Designing a minibinder for a helix-turn-helix transcriptional regulator

How can a small protein grip a surface crowded with lysines and arginines? Acidic side chains can pair with those charges, but only if they reach them without cramping nearby polar groups. That is the problem posed by this site on a helix-turn-helix transcriptional regulator from Bacillota.

Target sequence: MENRIKNLRKPFGLSQHRLGKRSGVTRKTINRIETENTVPTLNVTNDIANALGVCICQVFDLDGTGHYKCLNCNCGNN

Starting binder, 93 residues: SVRAAKRAEKAAKGASPAEKEKLLAKLLSQLEDIRDDIQYIKFEEGKPLSRADRREFYREARAIRKAANAINPKSPLAKRIRRLYREVMRLMA

The two are predicted to dock like this:
Amino acid sequence: MENRIKNLRKPFGLSQHRLGKRSGVTRKTINRIETENTVPTLNVTNDIANALGVCICQVFDLDGTGHYKCLNCNCGNN
Amino acid sequence: SVRAAKRAEKAAKGASPAEKEKLLAKLLSQLEDIRDDIQYIKFEEGKPLSRADRREFYREARAIRKAANAINPKSPLAKRIRRLYREVMRLMA
Repeated sequence: MENRIKNLRKPFGLSQHRLGKRSGVTRKTINRIETENTVPTLNVTNDIANALGVCICQVFDLDGTGHYKCLNCNCGNN
Repeated sequence: SVRAAKRAEKAAKGASPAEKEKLLAKLLSQLEDIRDDIQYIKFEEGKPLSRADRREFYREARAIRKAANAINPKSPLAKRIRRLYREVMRLMA
């Protein structure tokens, strides 16, 4: 599953370690998701999105389209 | 991660020069993340690296350097990776 974690965390100066602390997961888990496209559990996925302050569909390519859009709510005003 | 570095090395076999440069850019980015994490732990948190963290950072950094040298050791990106590797080792000392 593709993701935008690195693109979303770097503008805030968040290292993988710091994002892991905010998300309640290890740096190793963040690194695996970013570099290996490992699919996290729903809880981990939600915790990462909350730590980044964005909707989960903006972080992960949930529908496989690469658009990172939430089709079921008004996230992103579209 | 160590697996991602090994996959990059394998993917480079038979790859075009442009594809090799893209793989090297990804390896460089992974090594920069390692440096940033070590810097954050040591200087923002003010804590020494645990023995387990040090070993894992070392394994990852070494795998990235090995992959870069196998992909194209003469590339400017591979030279940058080797320089950053030395910086990472110094930070962990």

All structures and binding outcomes here are computed predictions, not measurements. Each variant is built from and compared with the reference, the best design so far.

Variant 1. Is the binder with Ser1 to Thr, Arg3 to Ser and Ser29 to Glu predicted to be stronger or weaker than the reference? Result: Weaker, with no reliable placement on the target. In the reference, Ser1 hydrogen-bonds to target Asn31, Thr35 and Glu36, Arg3 lies against Glu36, and Ser29 hydrogen-bonds to Lys6. Any of the three changes could be responsible.

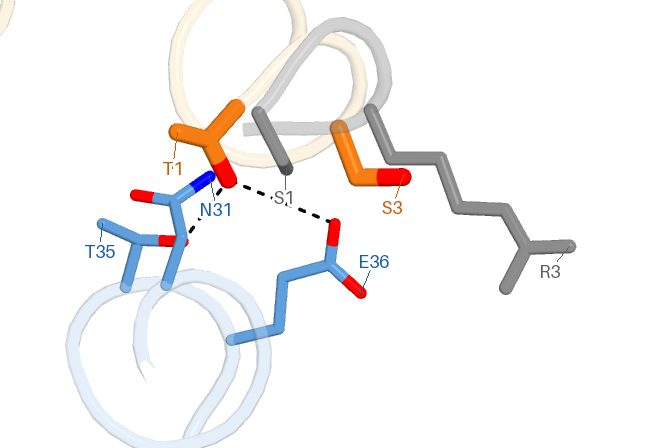
Ser1 to Thr and Arg3 to Ser near target Asn31, Thr35 and Glu36, with old side chains gray, new ones orange and target residues blue. In every panel, a dashed line is a polar contact in that particular model; the discussion ignores those that don't recur across predictions.

Variant 2. Do Asp33 to Asn, Glu45 to Lys and Glu60 to Asp help or harm predicted binding? Result: They harm it, and the pose becomes uncertain. The original acids form salt bridges with target Lys6 and Arg9 (Asp33), Lys21 (Glu45) and Arg27 (Glu60). Neutralizing one, reversing another and shortening the third probably erodes the charge match.

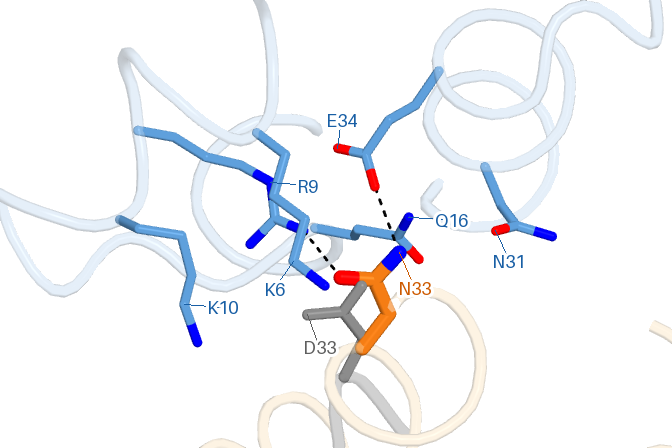
Asp33 to Asn among target Lys6, Arg9, Lys10, Gln16 and Glu34.

Variant 3. Would Ala4 to Leu make the modelled binding weaker or stronger? Result: Weaker, most likely. Ala4, in the binder's first helix, rests against target Thr35. With leucine no dependable pose emerges, suggesting little room for a larger side chain.

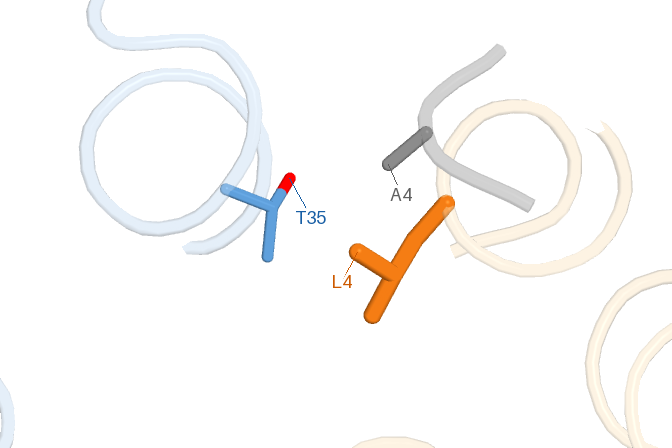
Ala4 to Leu beside target Thr35.

Variant 4. What binding outcome is expected from Ala4 to Leu, Ser29 to Leu and Gln30 to Glu? Result: Likely impaired, with the docking unresolved. Binder Ala4 and Gln30 both touch target Thr35, and leucine at 29 has no hydroxyl to offer Lys6. Leu4 is already unfavorable alone, so the other substitutions are hard to judge.

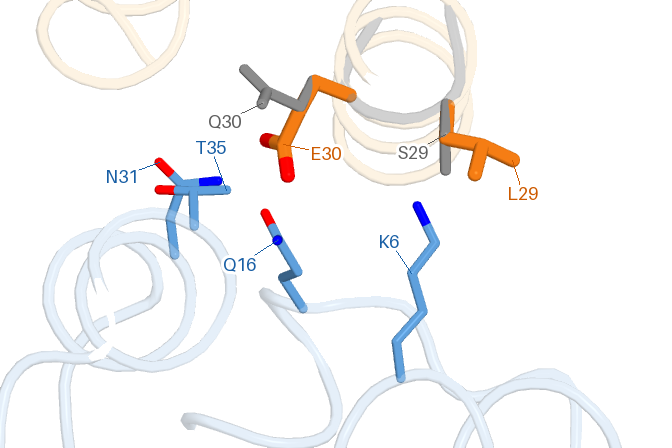
Gln30 to Glu and Ser29 to Leu, laid onto the earlier design's pose near target Lys6, Gln16, Asn31 and Thr35.

Variant 5. Is the Asp37 to Glu variant a stronger or weaker binder in the prediction? Result: Weaker. Asp37, in the second helix, hydrogen-bonds to target Ser15 and the backbone of Gln16 and His17, and pairs with Arg27. Glutamate keeps the charge yet yields no trustworthy pose, so its extra length may not fit.

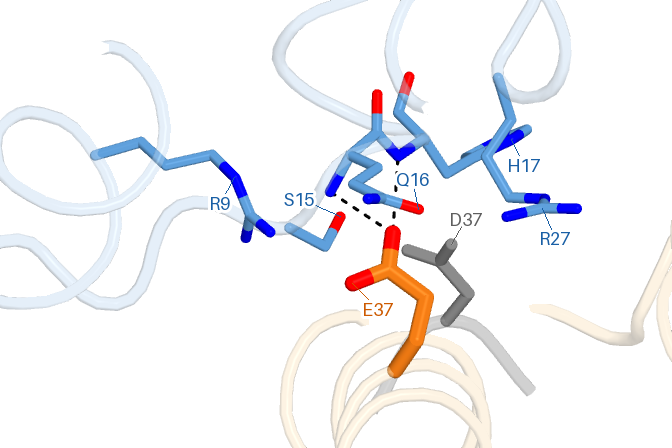
Asp37 to Glu near target Ser15, Gln16, His17 and Arg27.

Variant 6. Does Glu60 to Asn help or harm computed binding? Result: It harms it, leaving the placement in doubt. Glu60 reaches from the third helix to form a salt bridge with target Arg27. Asparagine, shorter and neutral, presumably cannot replace that pairing.

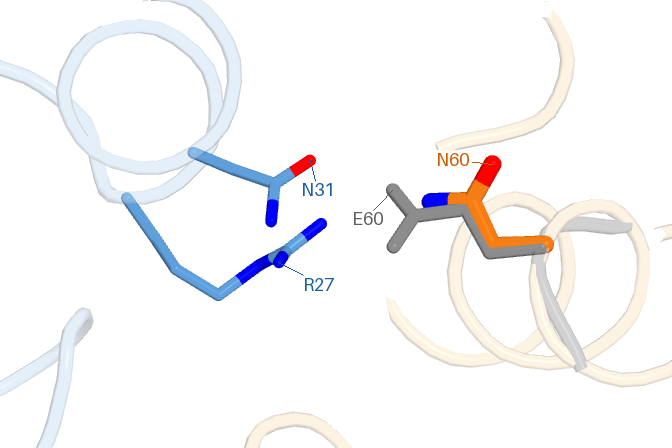
Glu60 to Asn, laid onto the earlier design's pose near target Arg27 and Asn31.

Variant 7. Would Asp37 to Ser with Glu56 to Asp be expected to bind more weakly or more strongly? Result: More strongly, and both substitutions enter the reference. Ser37 keeps just the hydrogen bond to the target's His17 backbone from aspartate's network. Glu56 only grazes target Arg27 and Lys28, whereas Asp56 packs against Lys28 and forms a salt bridge with it. The new ion pair, an easier fit at 37, or both may explain the gain.

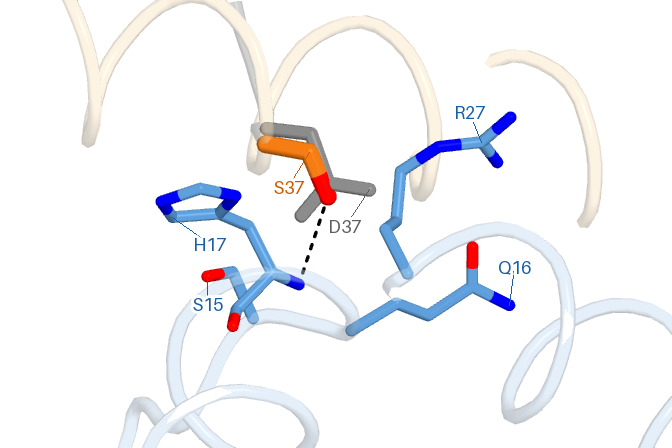
Asp37 to Ser near target Ser15, Gln16, His17 and Arg27.

Variant 8. What is the expected effect on binding of Ser37 to Thr and Lys47 to Pro? Result: Likely much impaired, with no settled pose. Threonine's added methyl may crowd the hydrogen bond to the target's His17 backbone. Proline removes a positive charge near target Lys21 but could distort the binder's loop.

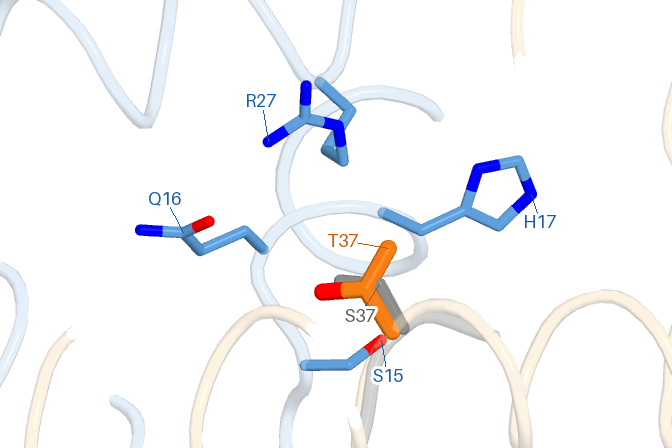
Ser37 to Thr, laid onto the earlier design's pose near target Ser15, Gln16, His17 and Arg27.

Variant 9. Is the variant with Ser1 to Thr and Ile41 to Leu predicted to be stronger or weaker? Result: Much weaker, and not convincingly docked. Ser1 hydrogen-bonds to target Thr35 and Glu36, while Ile41 leans on His17. Both changes are conservative, so shape may matter closely at one position or both.

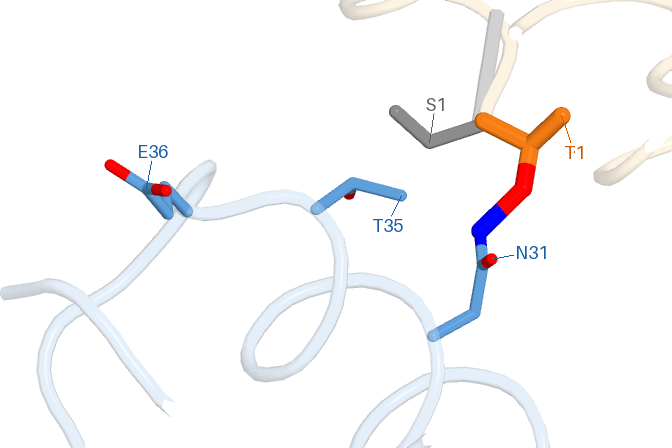
Ser1 to Thr near target Asn31, Thr35 and Glu36.

Variant 10. Do Ser29 to Asp, Gln30 to Asn and Lys74 to Thr help or harm modelled binding? Result: They harm it greatly, and the pose is unreliable. Aspartate might seem a good replacement for the serine bonded to target Lys6, but asparagine shortens the side chain touching Thr35. Binder Lys74 sits in a loop without steady target contact. The cause cannot be singled out.

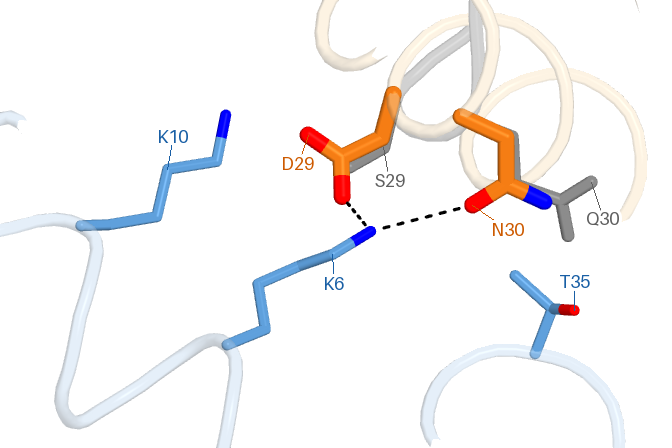
Ser29 to Asp and Gln30 to Asn near target Lys6, Lys10 and Thr35.

Variant 11. Would Ser29 to Gly weaken or strengthen predicted binding? Result: Strengthen it, most likely, and Gly29 is carried forward. Serine's hydrogen bond to target Lys6 gives way to one from the binder's backbone. Glycine usually costs helix stability, but here it may let the lysine approach more easily.

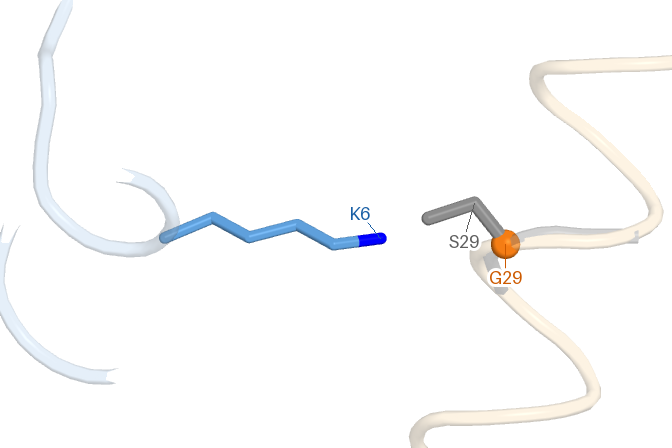
Ser29 to Gly beside target Lys6.

Variant 12. What binding outcome is expected from Arg7 to Gln and Lys47 to His? Result: Likely much impaired, with no credible placement. Binder Arg7 only brushes target Glu36, and Lys47 lies near the like-charged Lys21. These marginal contacts do not explain so large a loss.

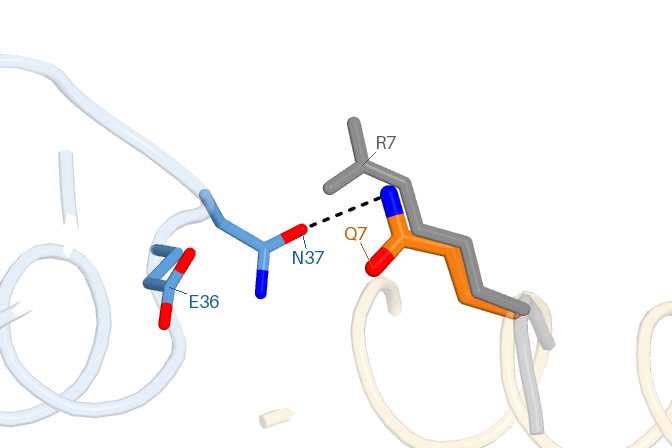
Arg7 to Gln near target Glu36 and Asn37.

Variant 13. Is the variant with Arg7 to Asn, Gln30 to Tyr and Ile41 to Ser a stronger or weaker binder as computed? Result: Much weaker. Tyr30 still touches target Thr35 and Ser41 still touches His17, but Asn7 has no steady contact. Binder Ser37 gains packing against His17, while Gly29 loses its hydrogen bond to Lys6. That loss and the smaller nonpolar surface at 41 may contribute.

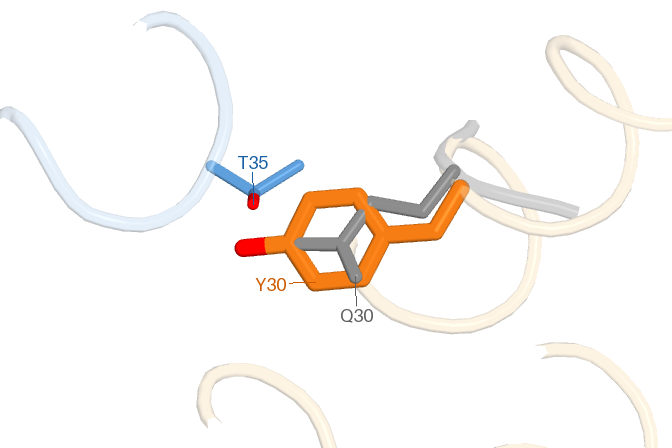
Gln30 to Tyr beside target Thr35.

Variant 14. Do Ser37 to Asp and Ile41 to Glu help or harm predicted binding? Result: They harm it severely, leaving no clear pose. Both binder positions face target His17. The starting design accommodates Asp37, so suspicion falls on replacing isoleucine's packing with a charge, or on placing two acids a helical turn apart.

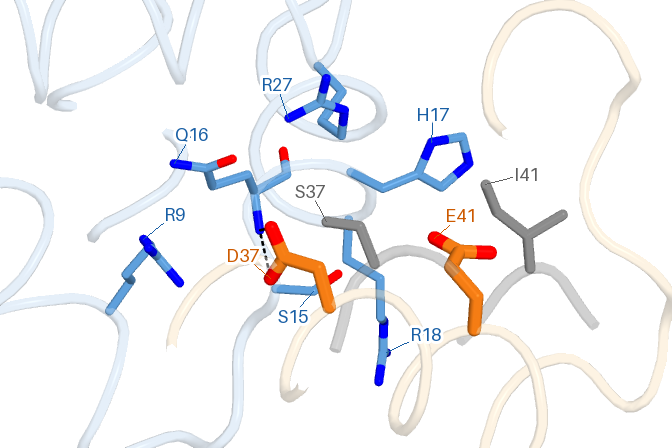
Ser37 to Asp and Ile41 to Glu near target Ser15, Gln16, His17, Arg18 and Arg27.

Variant 15. Would Ala4 to Met with Tyr40 to Met be expected to bind more weakly or more strongly? Result: Far more weakly, with the docking uncertain. Tyr40 lies against target His17 and Arg18, and methionine may substitute poorly there. Met4 may also crowd target Thr35, as suspected for leucine.

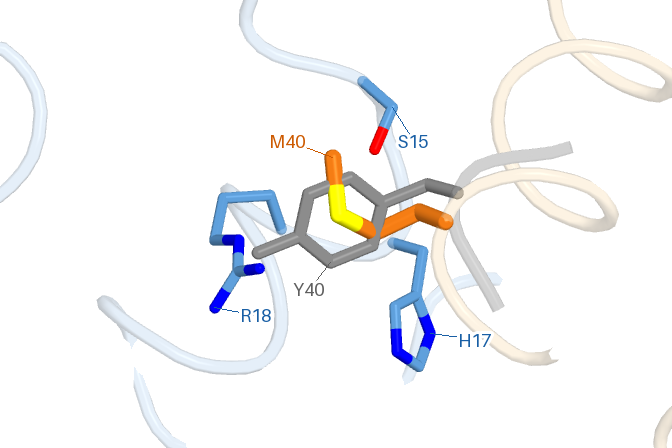
Tyr40 to Met near target Ser15, His17 and Arg18.

Variant 16. What is the expected effect on binding of Arg3 to Lys, Arg7 to Lys and Tyr40 to Thr? Result: Likely much improved, and all three join the reference. Lys3 retains the packing against target Glu36, while Lys7 makes no steady contact. Thr40 keeps tyrosine's contact with His17, gives up Arg18 and adds a hydrogen bond to Ser15. Binder Glu44 now forms a salt bridge with Arg18, perhaps because the ring is gone, though no variant isolates Thr40.

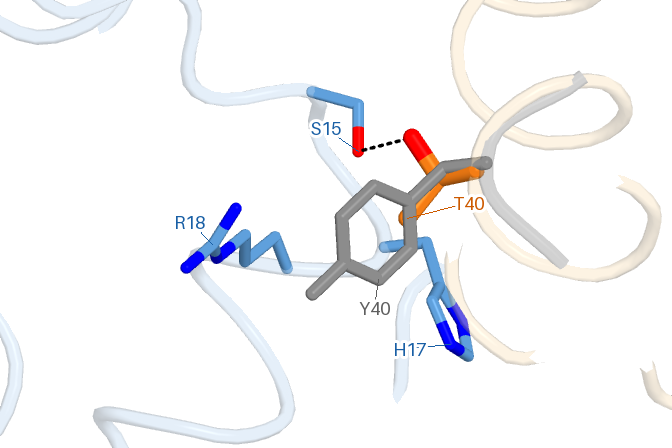
Tyr40 to Thr near target Ser15, His17 and Arg18.

Variant 17. Is the Asp33 to Val variant predicted to be stronger or weaker? Result: Much weaker, without a dependable pose. In the reference, Asp33 pairs with target Lys6, Arg9 and Lys10 and touches Gln16. Valine cannot balance those charges, which apparently outweighs any relief from repulsion by target Glu34.

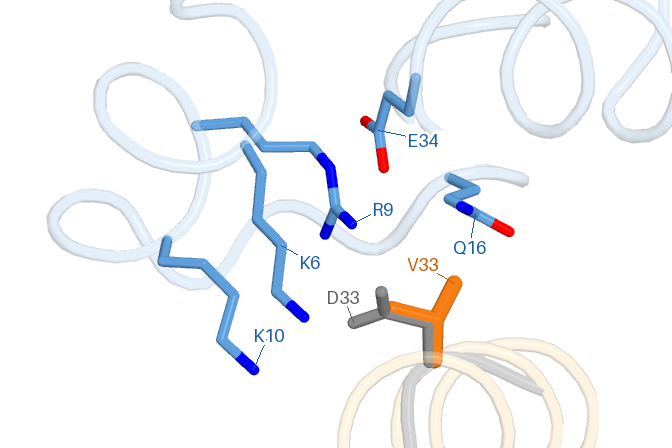
Asp33 to Val, laid onto the earlier design's pose near target Lys6, Arg9, Lys10, Gln16 and Glu34.

Variant 18. Do Asp36 to Glu, Glu45 to Val and Glu60 to Arg help or harm modelled binding? Result: They harm it greatly, and the placement is doubtful. The original acids pair with target Lys10, Lys21 and Arg27, respectively, and Glu45 also hydrogen-bonds to His17. Lengthening the first, removing the second and reversing the third probably disrupts this network.

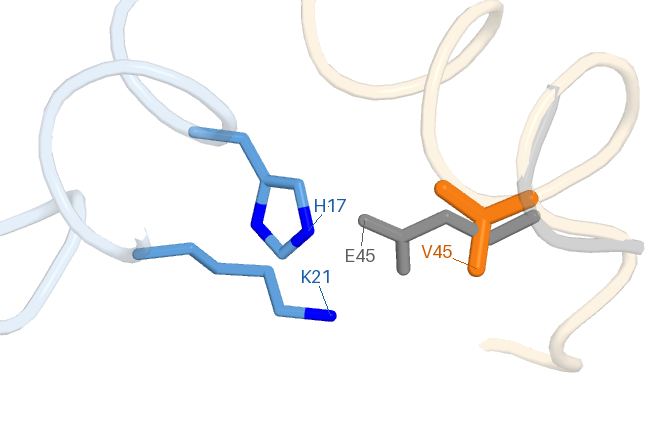
Glu45 to Val, laid onto the earlier design's pose near target His17 and Lys21.

The best design overall is variant 16, carrying Lys3, Lys7, Gly29, Ser37, Thr40 and Asp56. Its interface is confidently modelled, and it is predicted to bind far better than the starting design.

Final sequence: SVKAAKKAEKAAKGASPAEKEKLLAKLLGQLEDIRDSIQTIKFEEGKPLSRADRRDFYREARAIRKAANAINPKSPLAKRIRRLYREVMRLMA

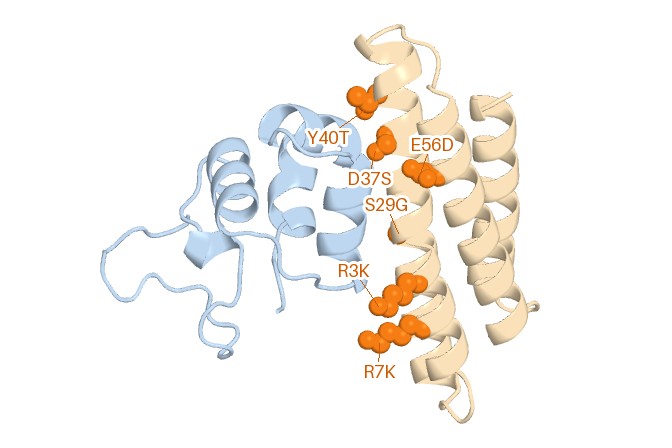
The final complex, with the target pale blue, the binder pale orange and side chains that differ from the start as orange spheres.

The predictions favor well-placed acids on the binder's second and third helices. Single substitutions support Asp33 facing target Lys6, Arg9 and Lys10, and Glu60 facing Arg27. The final model also pairs binder Asp36 with Lys10, Glu44 with Arg18, Glu45 with Lys21 and Asp56 with Lys28.

Elsewhere they favor small side chains: Ala4 against target Thr35, Gly29 (although its bond to Lys6 is not evident in the final model) and, on evidence from combined substitutions, Ser37 and Thr40 around target Ser15 and His17. Binder Ser1, Lys3 and Gln30 cover the target's Thr35 and Glu36 patch, while Ile41 and Phe57 pack against His17 and Arg27. The changes to avoid, by these predictions, are added bulk at binder positions 4 and 37 and loss of the acids at 33 and 60.